# Designing a minibinder against Si:ch211-114l13.9

The target was Si:ch211-114l13.9 from Cyprininae, possibly a single domain of it.

Target sequence: MATTEIAILDALKELLEKELKDFKWHLSNGGTQYSSIPRGTLESADRHDTVTIMVQQYRSSDAGKIAVRVLRKIDQNELADQLKIKLQEALEKGSRQCL

Starting binder: SDADRARYDEIDRTNDRMLDAIDAARSRRARRRARRRFFRYLRGQLRFLAPRLEPLVRTPEERARYARALENLASGQLTKSDISFLDLLVFALR

Modelled complex:
């Protein structure tokens, strides 16, 4: 599992079940920011499933960015900031992912 | 530089708020106003951003995407794909 996926998973593990439900809701309602994941796909997804689905839908680098943005939408700003820092550090240490 | 990092964070968060406003608009008129405000903001940031984003754009495919996104920004016709690409580039600045 890549460093990006682990970082996203660690952030989702900090969410309560209610907060995870809100996170998944925003993935289904991407608007102009990212393509929506069908609600049926996310309905029974746990935290690990959700990361897998995001990476399949968006690719690893986009999945990280989208996770940060969705965390902000559900007022998890500290988790969003922590995740962004981890993702930026991963980019500095390794080769950049496809942009 | 630390000043550049603060500016990158400011732009990233501002983009987030403006995209939220577009998505929250309840009418075509409100959505058009929110999109126009966002595009004006991005165009205002290009003088700062362009020299910093260009080194991140390496492959011919990435260069084509970047050129298209800038052209669409200038014409007021940014697509969802253009926005995602520019947002990812800003997110990658450090």
């Amino acid at each position: 599992m890549a460093t990006t996926e682990i970082a996203i998973l660690d952030a989702l593990k900090e969410l309560l079940e209610k907060e995870l439900k809100d996170f998944k809701w925003h993935l289904s309602n991407g608007g102009t920011q990212y393509s929506s994941i069908p609600r049926g796909t996310l309905e029974s997804a746990d935290r690990h499933d959700t990361v897998t689905i995001m990476v399949q839908q968006y690719r690893s680098s986009d999945a990280g960015k989208i996770a940060v943005r969705v965390l902000r939408k559900i007022d998890q700003n500290e988790l969003a900031d922590q995740l962004k820092i981890k993702l930026q550090e991963a980019l500095e240490k390794g080769s950049r992912q496809c942009l | 530089s630390d000043a550049d990092r603060a500016r990158y964070d400011e732009i990233d968060r501002t983009n987030d708020r403006m995209l939220d406003a577009i998505d929250a608009a309840r009418s075509r008129r409100a959505r058009r106003r929110a999109r126009r405000r966002f595009f004006r903001y991005l165009r205002g940031q290009l003088r700062f951003l362009a020299p910093r984003l260009e080194p991140l754009v390496r492959t011919p495919e990435e260069r084509a995407r970047y050129a298209r996104a800038l052209e669409n920004l200038a014409s007021g016709q940014l697509t969802k794909s253009d926005i995602s690409f520019l947002d990812l580039l800003v997110f990658a600045l450090r």

All structures and binding outcomes here were computed, and none was checked by experiment.

## 1. Leucine 56 to arginine

With leucine 56 changed to arginine, predicted binding went up. In helix 2, the leucine had only grazed the target's Arg96 and Leu99, and the arginine merely brushed Leu99, so local contacts explained little. Elsewhere, binder Asp87 gained a salt bridge to target Lys65, and binder Arg13 no longer lay near the like charge of target Arg72, suggesting an indirect benefit. This design became the parent.

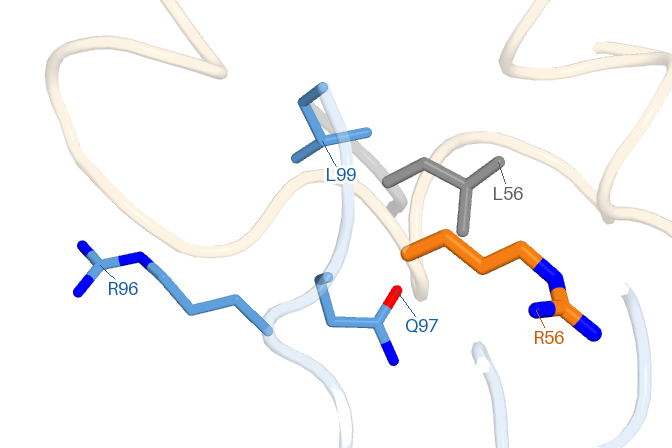
Leucine 56 to arginine, with the old side chain in gray, the new one in orange, and target Arg96, Gln97 and Leu99 in blue. These views use one predicted model apiece and draw its polar contacts as dashes; only those that persist from model to model count as bonds in the text.

## 2. Leucine 89 to isoleucine

Changing leucine 89 to isoleucine was expected to compromise binding. Both side chains rested against target Leu99 from helix 4, so the contacts did not explain the loss. Isoleucine's branch near the backbone may have suited the helix less well. Leu89 stayed.

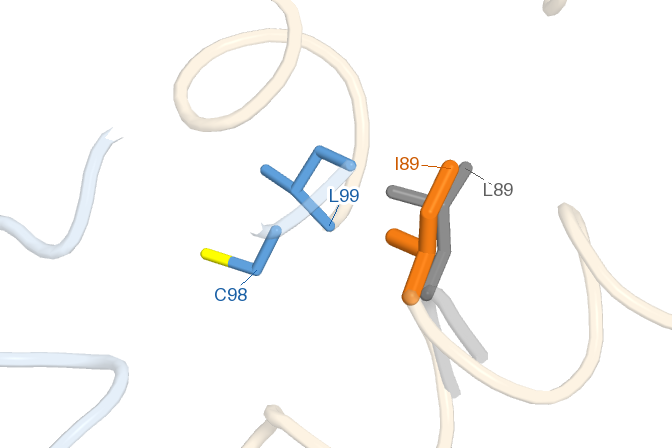
Leucine 89 to isoleucine, beside target Cys98 and Leu99.

## 3. Glutamate 62 to phenylalanine, phenylalanine 91 to isoleucine

Under glutamate 62 to phenylalanine and phenylalanine 91 to isoleucine, modelled affinity moved sharply downward, and the binder could not be placed reliably. In the parent, Glu62 on helix 3 touched target Leu99, while Phe91 on helix 4 nestled among target Lys65, Val68, Lys84 and Leu87. Either substitution could have done the damage, and neither was kept.

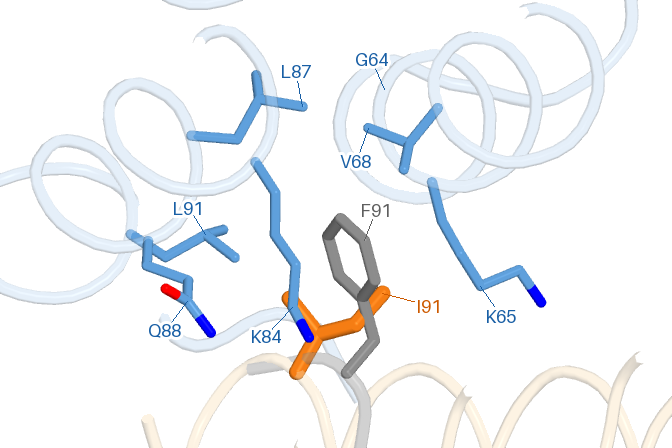
Phenylalanine 91 to isoleucine, overlaid on the parent's pose among target Lys65, Val68, Lys84 and Leu87.

## 4. Phenylalanine 91 to valine

As for phenylalanine 91 to valine, this design was predicted to bind far more loosely, with no dependable docking arrangement. Here one substitution sufficed. Valine probably could not fill the space the ring had occupied between the target's Val68, Leu87 and lysine stems. The parent was retained.

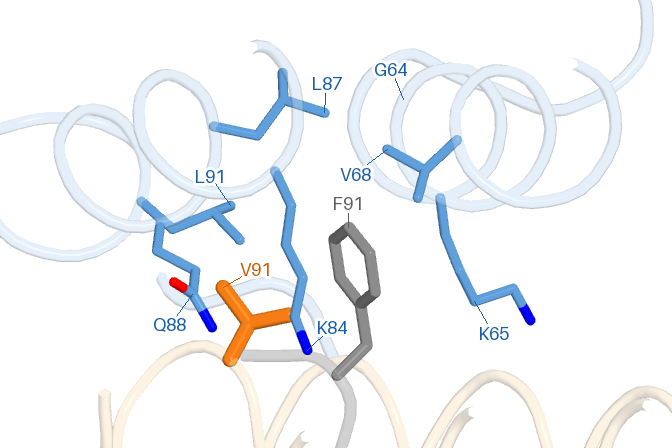
Phenylalanine 91 to valine, overlaid on the parent's pose near target Lys65, Val68, Lys84 and Leu87.

## 5. Phenylalanine 91 to leucine

Phenylalanine 91 to leucine came out of the prediction as probably looser than the parent. Leucine kept the contacts with target Lys84 and Leu87 and the backbone hydrogen bond to Gln88, but traded packing against target Lys65 and Val68 for Gln88 and Leu91. The loss was milder than valine's, plausibly because leucine reaches farther, though it did not span the site as the ring had. Phe91 stayed.

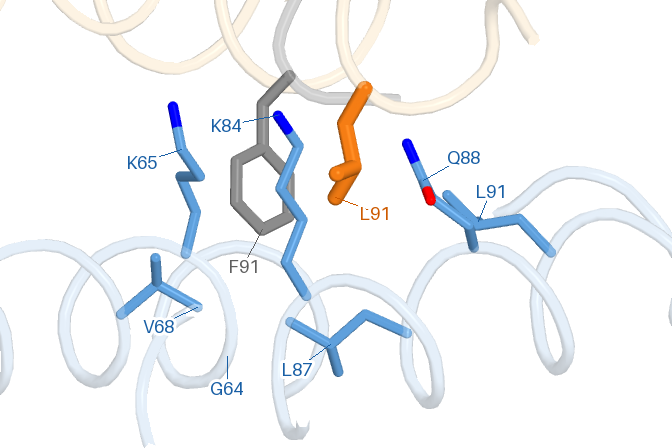
Phenylalanine 91 to leucine, with target Lys65, Val68, Lys84, Leu87, Gln88 and Leu91.

## 6. Aspartate 16 to glutamate, glutamate 62 to asparagine

On this prediction, aspartate 16 to glutamate with glutamate 62 to asparagine made binding stronger. On helix 1, Asp16 had formed salt bridges to target Arg69 and Arg72. The longer glutamate kept the Arg72 bridge and still leaned on Arg69.

Asn62 preserved the contact with target Leu99 and added a hydrogen bond to the backbone of Cys98, a role well suited to an amide. Nearby, binder Arg58 gained a main-chain hydrogen bond with target Leu99, while in helix 1 Arg13 settled against target Arg72 despite their like charges. A better hold on the target's C-terminus may explain the gain, but neither substitution was tested alone. Both were carried into the new parent.

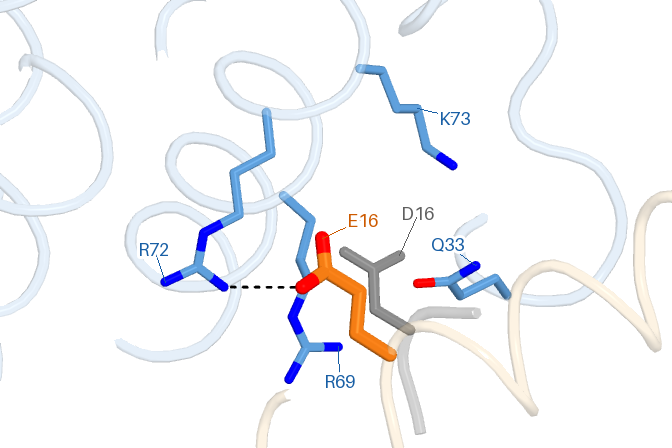
Aspartate 16 to glutamate, with target Gln33, Arg69, Arg72 and Lys73.

## 7. Aspartate 87 to serine

With aspartate 87 changed to serine, computed binding went down. This helix 4 carboxylate had paired with target Lys65 and Arg69, whereas neutral serine only touched Lys65. Binder Asp12 also lost its bridge to Arg69. New bridges elsewhere, including binder Asp20 to target Arg69, apparently did not compensate, and the parent stood.

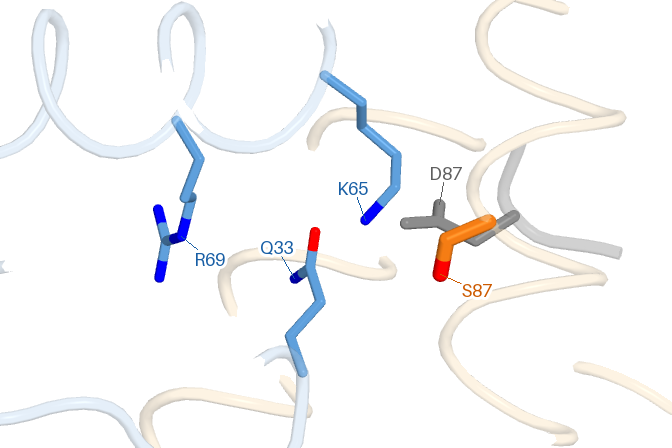
Aspartate 87 to serine, with target Gln33, Lys65 and Arg69.

## 8. Aspartate 12 to serine, aspartate 23 to proline

Changing aspartate 12 to serine and aspartate 23 to proline was expected to compromise binding severely, and no trustworthy complex emerged. On helix 1, Asp12 had bridged target Arg69 and Lys84, and Asp23 had hydrogen-bonded to target Thr32, including its backbone. Serine removed a charge, while proline could not supply those bonds and may have distorted the helix. The pair was dropped.

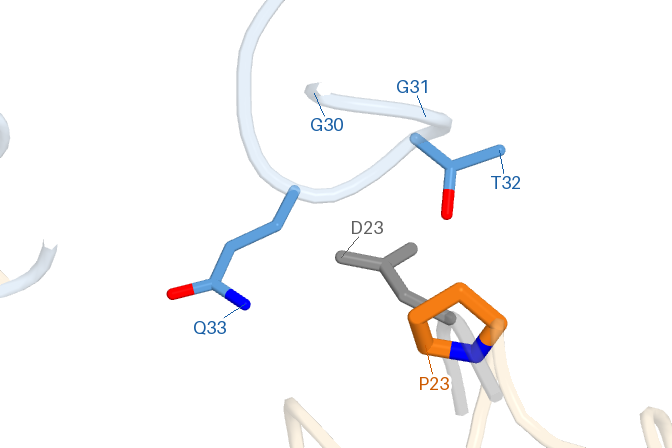
Aspartate 23 to proline, overlaid on the parent's pose beside target Gly31, Thr32 and Gln33.

## 9. Aspartate 87 to tryptophan, leucine 88 to aspartate

Under aspartate 87 to tryptophan and leucine 88 to aspartate, predicted affinity fell steeply, leaving the binder's placement uncertain. Tryptophan could not reproduce Asp87's salt bridges, and the new aspartate put a charge where Leu88 had lain against target Ser61 and Lys65. An acid one position along evidently did not rescue this design, which was set aside.

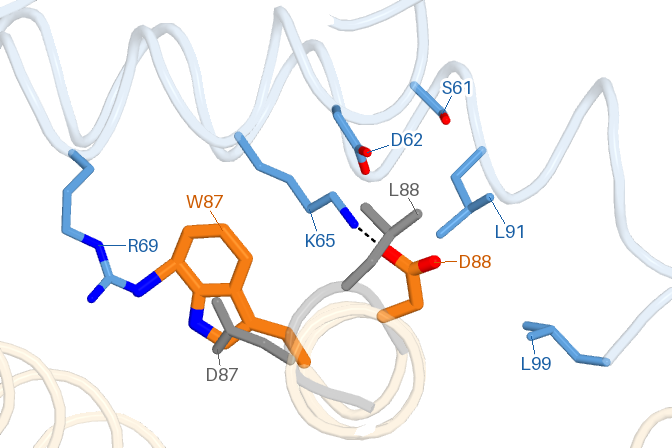
Aspartate 87 to tryptophan and leucine 88 to aspartate, near target Ser61, Asp62, Lys65 and Arg69.

## 10. Aspartate 87 to proline, leucine 89 to glycine

As for aspartate 87 to proline with leucine 89 to glycine, modelled binding was far looser, without a credible pose. The substitutions removed both the acid facing target Lys65 and Arg69 and the side chain touching target Leu99. Proline and glycine also tend to destabilize helices, so helix 4 itself may have suffered. Neither was kept.

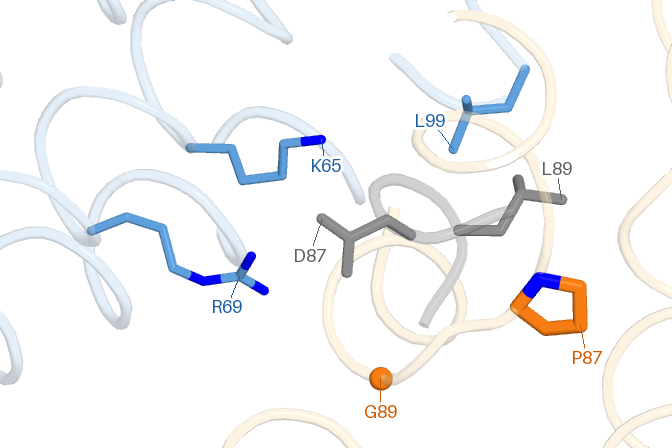
Aspartate 87 to proline and leucine 89 to glycine, overlaid on the parent's pose with target Lys65, Arg69 and Leu99.

## 11. Arginine 65 to asparagine, leucine 93 to phenylalanine

Arginine 65 to asparagine with leucine 93 to phenylalanine was computed to be much looser than the parent. Binder position 65, in helix 3, made no persistent target contact before or after. In the terminal loop, Leu93's backbone hydrogen bond to target Gln88 gave way to Phe93 lying against target Arg96. The ring may have pulled the tail out of place, although an effect of Asn65 on the fold was also possible. The parent stood.

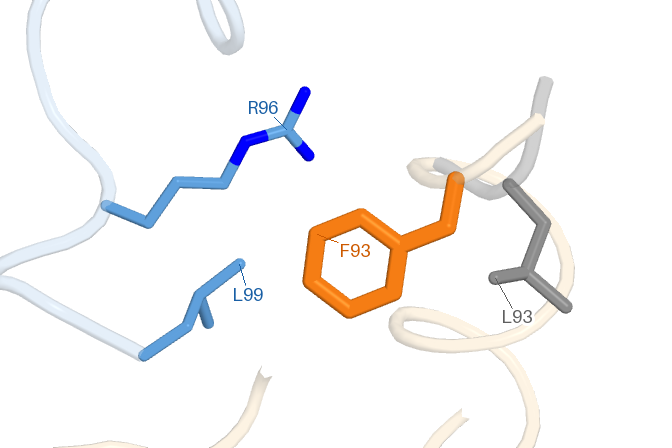
Leucine 93 to phenylalanine, with target Arg96 and Leu99.

## 12. Arginine 31 to threonine, lysine 80 to asparagine

On this prediction, arginine 31 to threonine with lysine 80 to asparagine made binding much weaker and gave no reliable complex. Arg31 in helix 2 had only skimmed target Thr32, while Lys80 in helix 4 had rested against it. Such modest contacts did not readily explain so large a loss. Both substitutions were discarded.

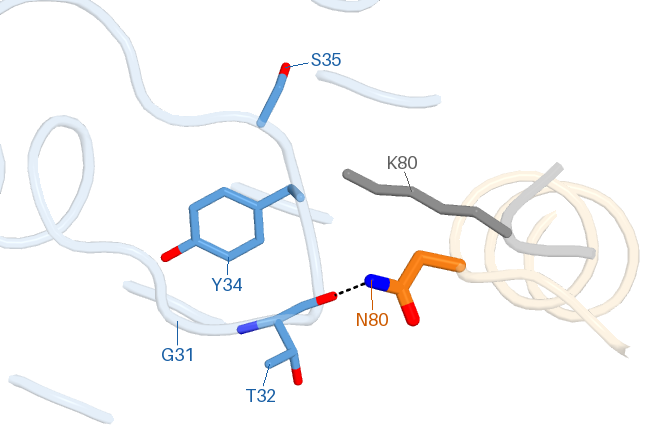
Lysine 80 to asparagine, beside target Gly31, Thr32, Tyr34 and Ser35.

## 13. Glutamate 16 to phenylalanine, threonine 59 to serine

With glutamate 16 to phenylalanine and threonine 59 to serine, predicted binding went down sharply. Phe16 lay against target Arg69, Arg72 and Lys73 but offered these basic residues no countercharge. In the binder's loop, Ser59 still hydrogen-bonded to the backbone of target Leu99 but lacked threonine's contact with Gln97. Either loss may have mattered, and the parent was retained.

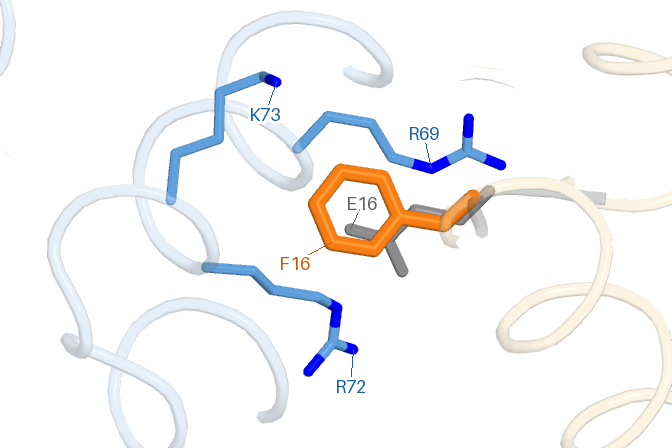
Glutamate 16 to phenylalanine, with target Arg69, Arg72 and Lys73.

## 14. Arginine 31 to alanine, lysine 80 to arginine

Changing arginine 31 to alanine and lysine 80 to arginine was expected to impair binding badly. Ala31 made no lasting target contact, and position 80 shifted from target Thr32 to Gln33. Helix 1 changed partners too: Asp9 and Asp12 lost bridges to target Lys84 and Arg69, respectively, while Glu16 and Asp20 gained bridges to target Lys65 and Arg69. This suggested a less favorable seating of the binder, and the design was dropped.

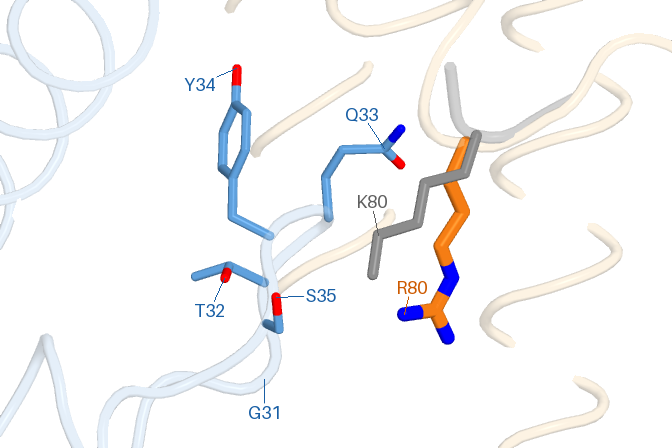
Lysine 80 to arginine, beside target Thr32, Gln33 and Tyr34.

## 15. Aspartate 87 to asparagine, arginine 94 to isoleucine

Under aspartate 87 to asparagine and arginine 94 to isoleucine, computed affinity moved far downward, with no convincing pose. Asparagine kept Asp87's size without its charge, and isoleucine could not replace terminal Arg94's salt bridge to target Glu92. Losing charge pairs at separate sites was a plausible cause. Neither substitution went forward.

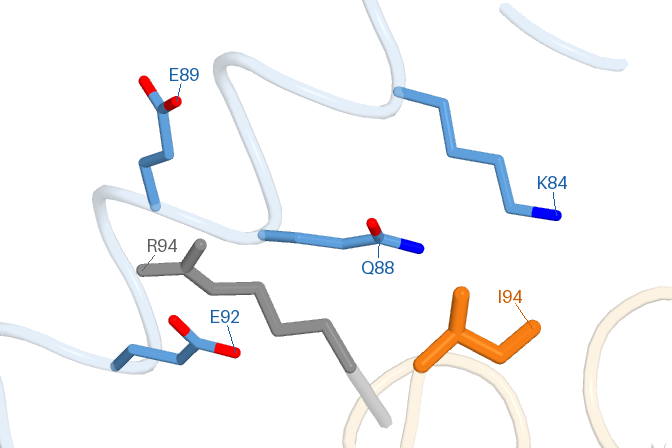
Arginine 94 to isoleucine, with target Lys84, Gln88, Glu89 and Glu92.

## 16. Aspartate 12 to leucine, arginine 13 to tyrosine

As for aspartate 12 to leucine with arginine 13 to tyrosine, predicted binding was far looser and the docking unresolved. Tyrosine removed a positive charge near target Arg72, but leucine could not form Asp12's bridges to target Arg69 and Lys84. Any relief from repulsion was apparently outweighed, and the parent stood.

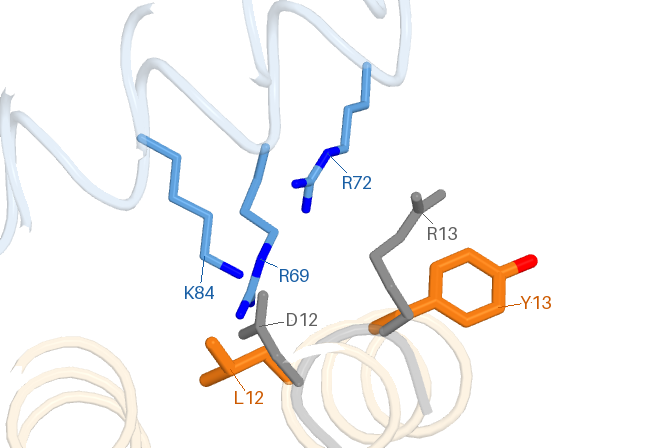
Aspartate 12 to leucine and arginine 13 to tyrosine, overlaid on the parent's pose with target Arg69, Arg72 and Lys84.

## What the predictions favored

The best was design 6, carrying leucine 56 to arginine, aspartate 16 to glutamate and glutamate 62 to asparagine. Its interface was confidently modelled, and its predicted binding was far better than the starting binder's.

Final binder: SDADRARYDEIDRTNERMLDAIDAARSRRARRRARRRFFRYLRGQLRFLAPRLEPRVRTPENRARYARALENLASGQLTKSDISFLDLLVFALR

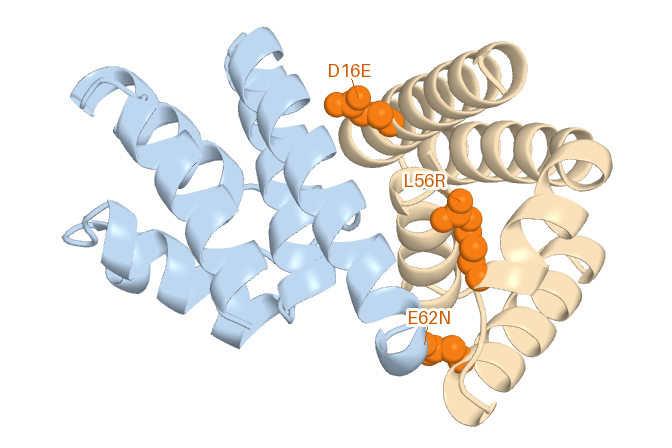
The whole final complex, with the target in pale blue, the binder in pale orange and the substituted side chains as orange spheres.

The predictions favored acids at binder positions 9, 12, 16, 20 and 87, facing the target's Lys65, Arg69, Arg72, Lys73 and Lys84, although only Asp87 was tested alone. On helix 4, they preferred phenylalanine at 91 to smaller aliphatic residues, and leucine at 89 to isoleucine.

Around this core, binder Asp23 and Lys80 held target Thr32, and binder Arg58, Thr59 and Asn62 hydrogen-bonded to the target's C-terminal backbone. The binder's tail, Leu93 and Arg94, engaged target Gln88 and Glu92. Support for these positions came only from modelled contacts and paired substitutions. Arginine was favored at 56 despite making little contact.

The predictions argued against shrinking Phe91 or neutralizing the interface acids and, less directly, against putting proline or glycine in the contacting helices or replacing Arg31 and Lys80 together.